Side-chain replacements in a nanobody against a Microbulbifer transcriptional regulator

The target is a transcriptional regulator from Microbulbifer, or possibly one domain of it: MSEAIEDAIKHFGSAGELARQAGVTSMAVSHWKKRGIPVVRALQIDLLTNGQVSKECLRPDIFHPQDAQNDSGVAESSRKAS

The starting nanobody, numbered sequentially rather than by an antibody scheme, is: QVQLVESGGGLVQAGGSLRLSCAASGSTFRIILHGWYRQAPGKERELVAAILTRGGRTYYADSVKGRFTISRDNAKNTVYLQMNSLKPEDTAVYYCAAAVRGSEGEYWGQGTQVTVSS

Structure prediction before any mutation:
């Protein structure tokens, strides 16, 4: 429902300010809302906002949540009982 | 317009090291962020490491933390990926990518093969 792109817009105050901070045009931000944000741009926004708009939210298909990574290390499938 | 050329790939034994380079050239451009991606056969391309050109902040995928180091030579517009303690699962085509000010997307190199044998 809500997009992480909208959260980025709110963080910077406007789509225009997001575009300016990311070094792109406002047309690019419109394209991101329609077609998704490129992986490198998701990382850029994460870094610019100190993680407040995270790459995991912008591109969850690429970046895994940190807690999921910590949990998957041992959890259920790494037992050597069988 | 930006052209990215990777180099430094090759065949190396497990436990060995390689240093990849990505040189950026072309007419008027300002690179904001460099990234290294890799794609193994039958797998999706994944982001391995990235560096912001201003401030030098970095990102590493968990699978390479502590083993790979990304760095940049400001004077040469060149980014490096130092790969240590290489494992067979690091075998992939490594692609350099760059986000440029004023561009919507990213520019890509053609890739360089890294093969790690046991």

All structures and outcomes described here come from computed predictions of the interface, not from measurements.

1. The replacements A99S and G102S, both in the binder's CDR3 loop, are disfavored by the calculation. In the starting design, Ala99 grazes target Val40 and Arg41, while Gly102 forms a backbone-to-backbone hydrogen bond with target Gly23. The variant cannot be placed reliably on the target. Serine may restrict a backbone shape that glycine allows, but the two effects cannot be separated. The starting design remains the incumbent, the best design so far.

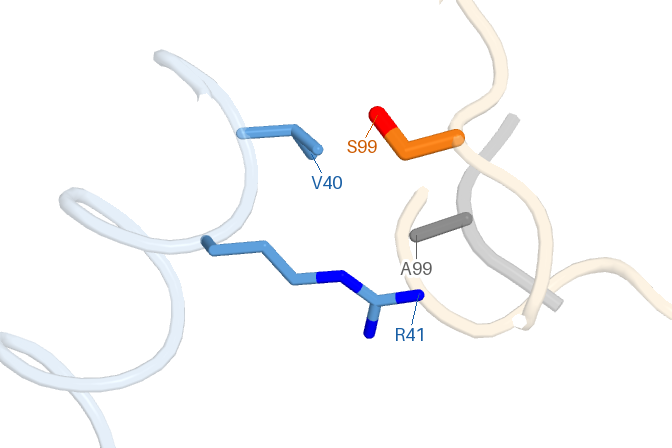
The A99S site, with the old side chain in gray, the new one in orange, and target Val40 and Arg41 in blue. These views use one predicted model apiece and draw its polar contacts as dashes; the discussion ignores those that don't recur across predictions.

2. With L52P in CDR2 and E104D in CDR3, predicted affinity falls. The incumbent's Leu52 rests against target Leu47, and its Glu104 lies on target Ala28 and hydrogen-bonds to His31. No dependable arrangement emerges for the variant. Proline could distort CDR2, or the shorter aspartate could fall short of the histidine.

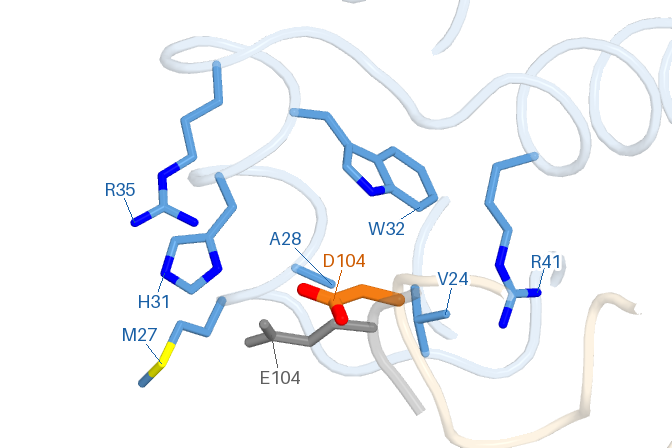
E104D among target residues including Ala28, His31, Trp32 and Arg41.

3. The pair R57E and E104N comes out behind in the prediction. Arg57, in CDR2, lies along target Leu47 and hydrogen-bonds to its backbone and to Asn50. Glutamate cannot donate such a bond to a backbone carbonyl, and asparagine at 104 removes the charge near target His31. Either might matter, but the variant's placement is too uncertain to tell.

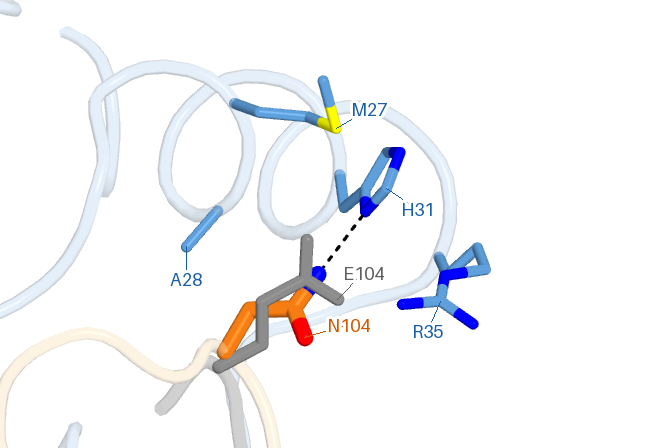
E104N with target Met27, Ala28, His31 and Arg35.

4. Combining R54V with A99L makes the modelled interaction stronger. Position 54 in CDR2 has no stable target contact with either side chain. Leu99, however, packs against target Val40, Arg41 and Gln44, where alanine hardly reached, so better nonpolar filling is the likelier cause, though it is not isolated. Binder Leu52 also gains contact with target Leu48, and binder Arg101 bonds to the backbone of target Arg20. Meanwhile, binder Tyr37 loses its packing on target Val39 and Val40, and binder Val100 its bond to target Arg41. This variant becomes the incumbent.

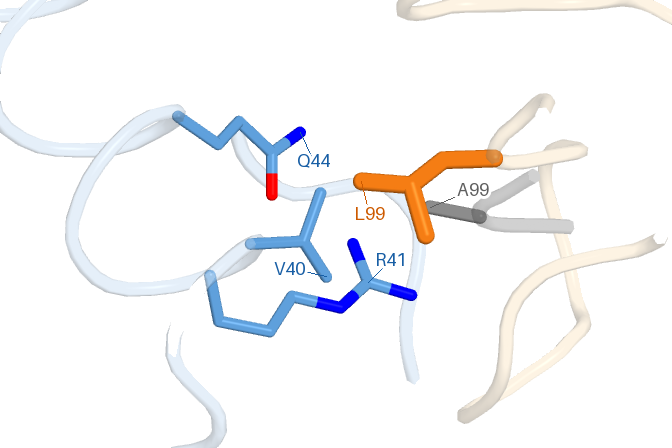
A99L beside target Val40, Arg41 and Gln44.

5. Together, L33F and R101K are predicted to impair binding. In CDR1, Leu33 only brushes target Val40 and Leu47, whereas Phe33 presses on Val40, Leu43 and Gln44. Lys101 loses arginine's bond to target Arg20 and scarcely reaches Gly23. New contacts from binder Ala50 to target Leu43 and from binder Glu104 to target His31 do not compensate, so added contact need not mean a better fit.

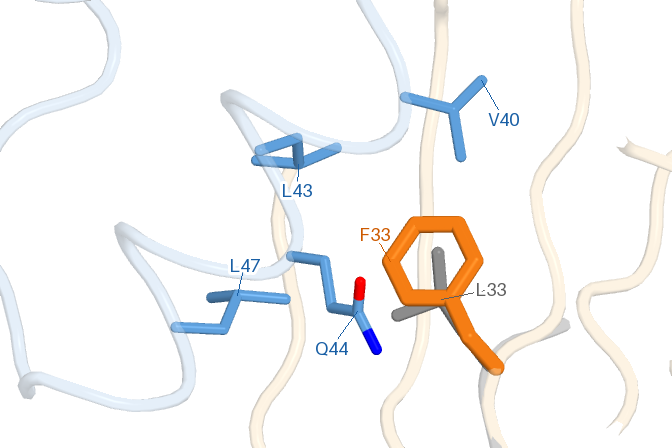
L33F with target Val40, Leu43, Gln44 and Leu47.

6. Predicted affinity falls sharply with L99Q and R101Q, and no reliable complex is obtained. Glutamine puts a polar amide where Leu99 packs against target Val40, Arg41 and Gln44, and it shortens the side chain that reaches target Arg20 from position 101. Burying an amide without suitable hydrogen-bond partners is one plausible cost.

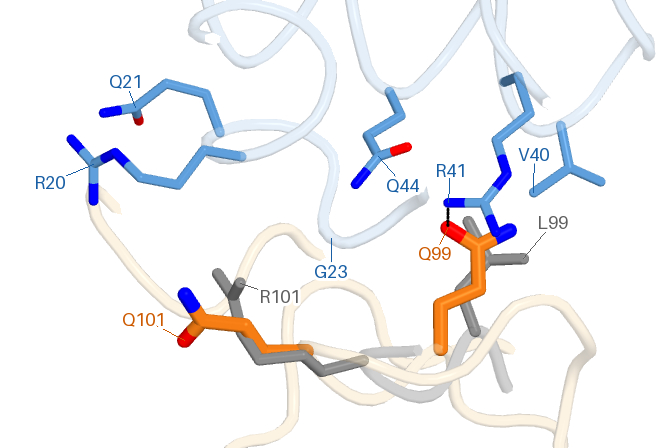
L99Q and R101Q with target Arg20, Gln21, Gly23, Val40, Arg41 and Gln44.

7. The variant carrying L33I and S103N is disfavored by the calculation. Ile33 settles against target Val40 and Gln44 more fully than leucine did, but binder Leu99 loses its own contact with Gln44. Asn103 keeps serine's main-chain hydrogen bond to target Arg41. The β-branched isoleucine may disturb neighboring packing, although a contribution from asparagine cannot be excluded.

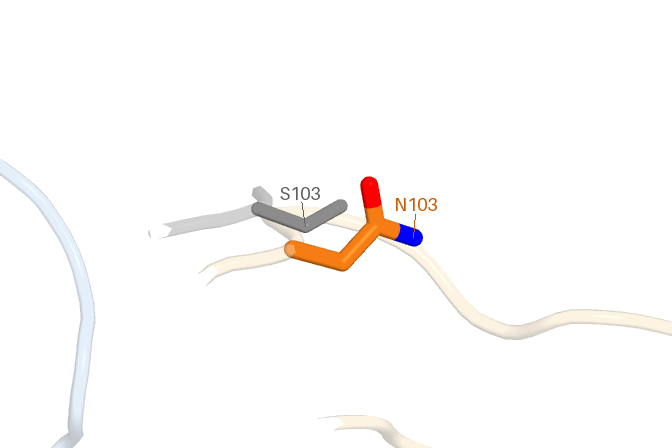
The S103N site, with no target residue near enough to be drawn.

8. With R57T and L99G, the modelled interaction gets much weaker. The incumbent's Arg57 hydrogen-bonds to the backbone of target Leu47 and Leu48, a distance threonine probably cannot span. Glycine removes the side chain lying on target Val40, Arg41 and Gln44. The variant has no trustworthy placement, perhaps because it gives up both anchors.

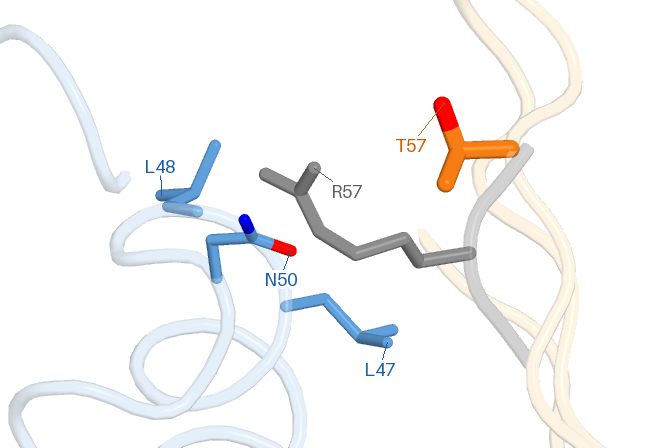
R57T with target Leu47, Leu48 and Asn50.

9. Y59H combined with G102R comes out far behind in the prediction. Tyr59, in CDR2, covers target Leu43, Lys55 and Phe63, and Gly102 meets the backbone of target Gly23. The new contacts cannot be assigned with confidence. Histidine offers a smaller, more polar ring, and arginine may crowd the close approach of the two backbones.

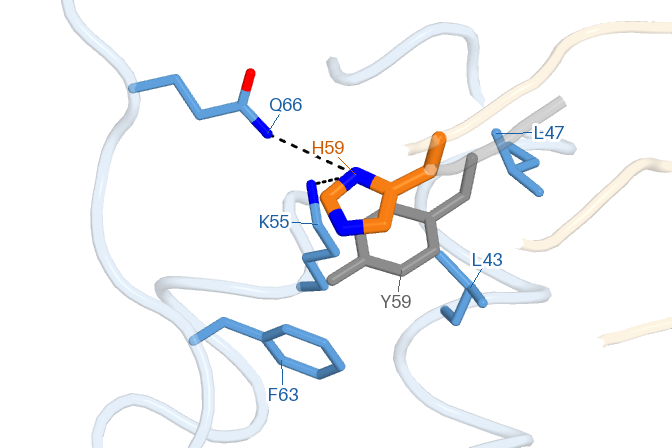
Y59H with target Leu43, Leu47, Lys55, Phe63 and Gln66.

10. The calculation strongly disfavors T58W with L99Q, leaving the binding geometry unresolved. Thr58 in CDR2 only skims target Leu47, and tryptophan adds considerable bulk there. Because variant 6 also contains Gln99 and fares similarly, suspicion falls on the loss of leucine's packing, though neither variant isolates it.

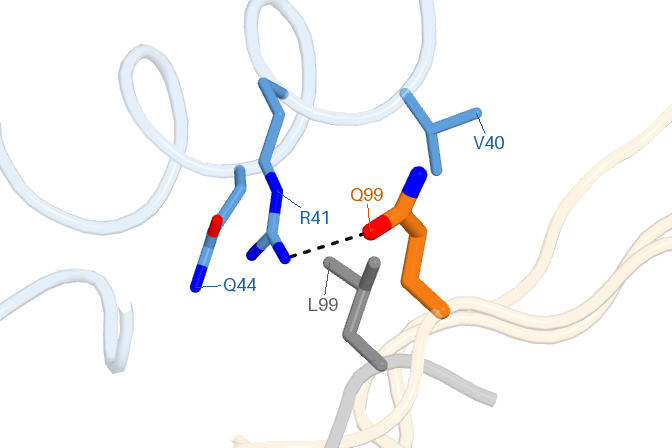
L99Q beside target Val40, Arg41 and Gln44.

11. R57K alone lowers predicted affinity. Lysine keeps the positive charge and hydrogen-bonds to target Asn50 and the Leu47 backbone. It lacks arginine's bond to the Leu48 backbone and its packing on Leu47 and Asn50. Binder Leu52 also loses target Leu48, although binder Leu33 gains target Gln44. Charge thus seems insufficient: arginine's broad, flat guanidinium group can both pack and donate to neighboring carbonyls.

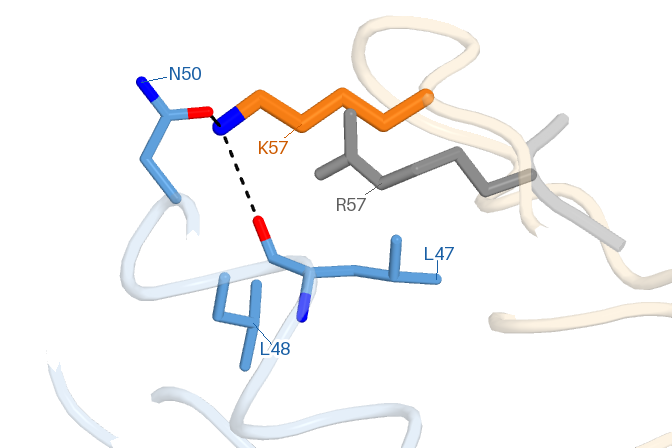
R57K with target Leu47, Leu48 and Asn50.

12. Y59F and L99M together are predicted to impair binding severely, and the variant finds no well-defined position. Phenylalanine removes only the hydroxyl from the ring lying on target Leu43, Lys55 and Phe63. Methionine remains nonpolar but is longer and more flexible than the leucine facing target Val40. Hydrophobic character alone appears inadequate at one or both positions.

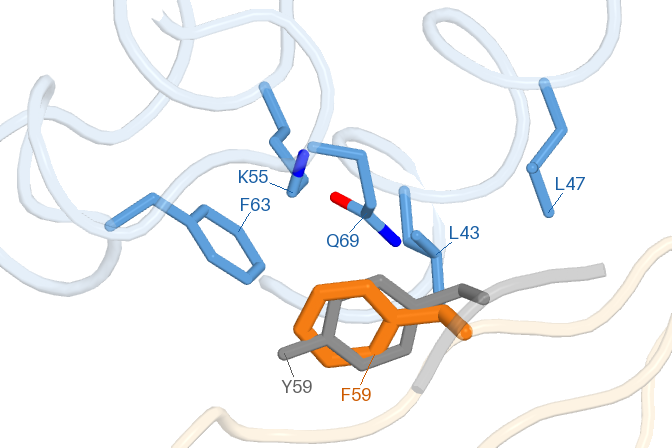
Y59F with target Leu43, Leu47, Lys55, Phe63 and Gln69.

13. The CDR1 replacement I32L is favored by the calculation. Isoleucine lightly touches target Ala22, Gly23, Arg41 and Gln44, and leucine does the same except at Arg41. The binder shifts on the target, possibly because the side-chain branch has moved, but the contacts themselves do not explain the gain. Leu32 joins Val54 and Leu99 in the incumbent.

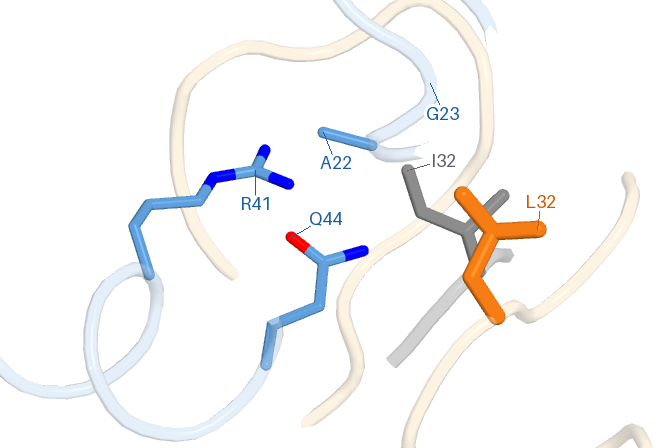
I32L with target Ala22, Gly23, Arg41 and Gln44.

14. L52T makes the modelled interaction much weaker. Leu52 spans target Leu47 and Leu48, whereas Thr52 reaches only Leu47, and the binder changes position. This single replacement suggests that the target's paired leucines need a nonpolar partner with more reach than threonine provides.

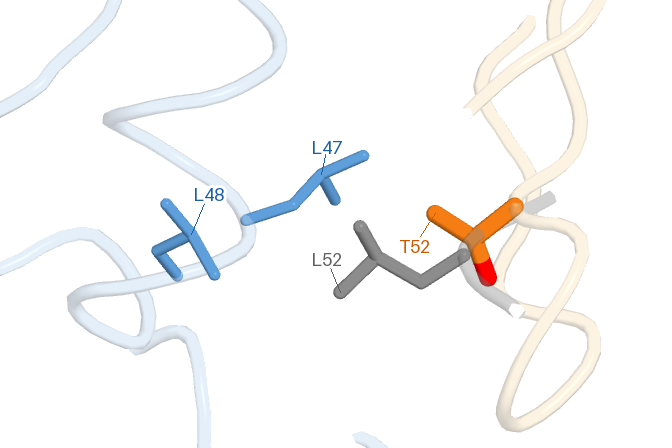
L52T beside target Leu47 and Leu48.

15. R101H leaves predicted affinity essentially unchanged. In a shifted complex, histidine still lies against target Gly23 but lacks arginine's hydrogen bond to the Arg20 backbone. That bond therefore looks dispensable, and its loss alone is unlikely to explain variants 5 and 6. The incumbent keeps Arg101.

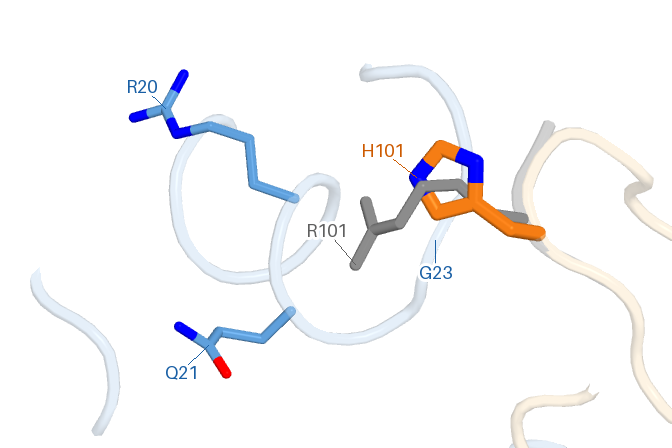
R101H with target Arg20, Gln21 and Gly23.

16. The variant with L33A and R57H falls far behind in the prediction and yields no credible complex. Alanine trims a side chain at the edge of target Val40 and Leu47. Histidine, shorter than arginine and mostly neutral, probably cannot reproduce the bonds to the backbone of target Leu47 and Leu48, in keeping with the other replacements at 57.

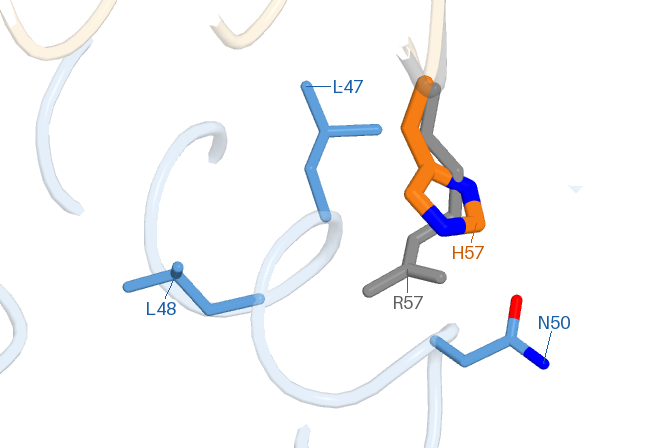
R57H, with the variant overlaid on the incumbent's pose, near target Leu47, Leu48 and Asn50.

17. Predicted affinity rises with F29S and S103Y. Neither phenylalanine nor serine at CDR1 position 29 makes lasting contact with the target, and Tyr103 retains the main-chain hydrogen bond to target Arg41. The binder repositions, but the contacts offer no explanation, and neither replacement can be credited alone. Both pass into the incumbent.

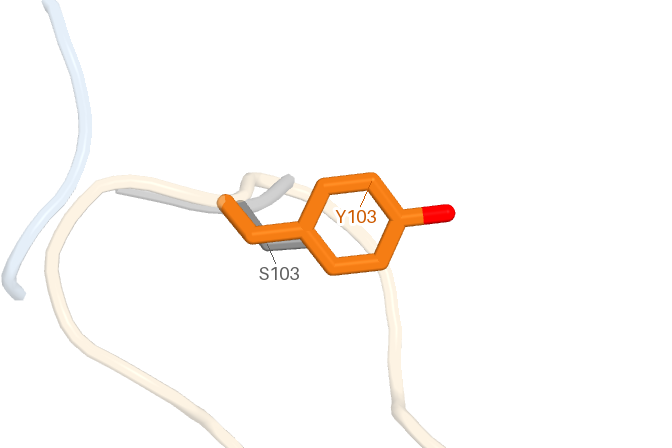
The S103Y site, with no target residue near enough to be drawn.

18. L99Y is strongly disfavored by the calculation. Tyrosine keeps contact with target Val40 but gives up leucine's packing on Arg41 and Gln44. As the binder moves, its Leu33 loses target Gln44 and its Glu106 loses target Val40. The ring appears too large for the space that leucine fills.

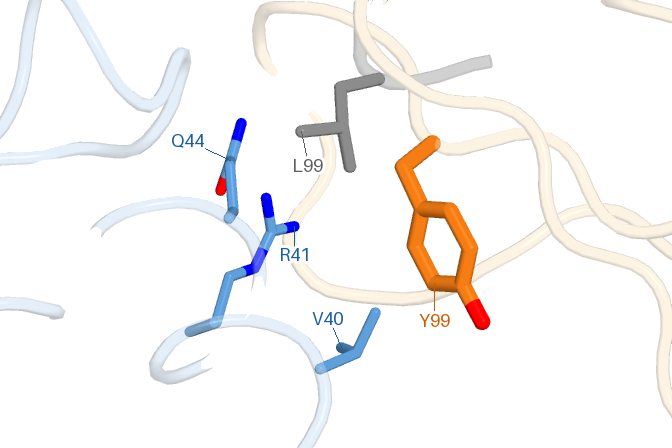
L99Y beside target Val40, Arg41 and Gln44.

19. With A50Q in CDR2, predicted affinity falls steeply. Ala50 scarcely meets target Leu43, while glutamine packs against it, but the binder is displaced and its Tyr59 loses target Phe63. A small residue here probably leaves room for the neighboring side chains to seat. The incumbent is retained.

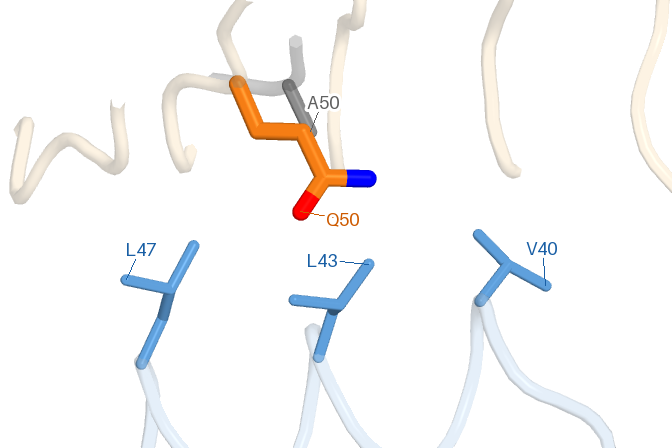
A50Q with target Val40, Leu43 and Leu47.

The best design overall carries F29S, I32L, R54V, A99L and S103Y. It comes out far ahead of the starting design in the prediction, with a confidently modelled interface. Its sequence is: QVQLVESGGGLVQAGGSLRLSCAASGSTSRILLHGWYRQAPGKERELVAAILTVGGRTYYADSVKGRFTISRDNAKNTVYLQMNSLKPEDTAVYYCAALVRGYEGEYWGQGTQVTVSS

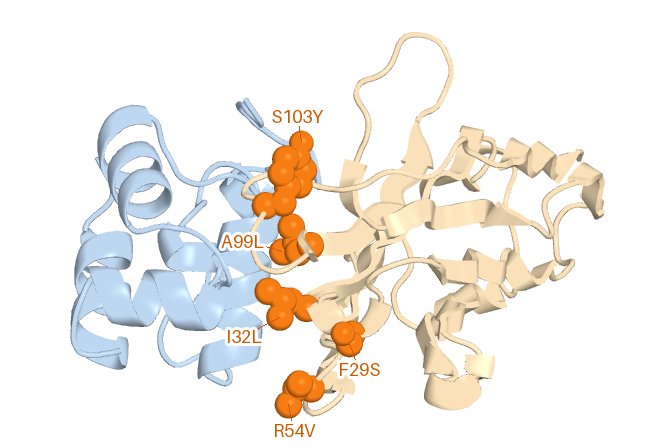
The final complex, with the target in pale blue, the binder in pale orange, and side chains that differ from the start as orange spheres.

Against this target, the predictions favor closely fitted side chains along the helix bearing Val40 to Leu48. Binder position 99 is best served by leucine, packed on target Val40, Arg41 and Gln44. In CDR2, they favor leucine at 52 across target Leu47 and Leu48, arginine at 57 against the Leu47 backbone and Asn50, and a small residue at 50. Tyrosine at 59, over target Leu43, Lys55 and Phe63, and leucine at 33, on target Gln44, also appear preferred, although both are altered only in paired replacements.

CDR3 adds main-chain hydrogen bonds, from Gly102 to target Gly23 and from Tyr103 and Glu104 to target Arg41. Paired replacements suggest keeping Gly102 and Glu104, whereas position 101 accepts histidine as well as arginine. Leu32 and the combination of Ser29 with Tyr103 are favored without an evident contact explanation. The predictions argue against aromatic bulk at 99, and probably against very small or polar residues there, as well as against shortening 52 or 57 and enlarging 50, even when a replacement creates a new contact.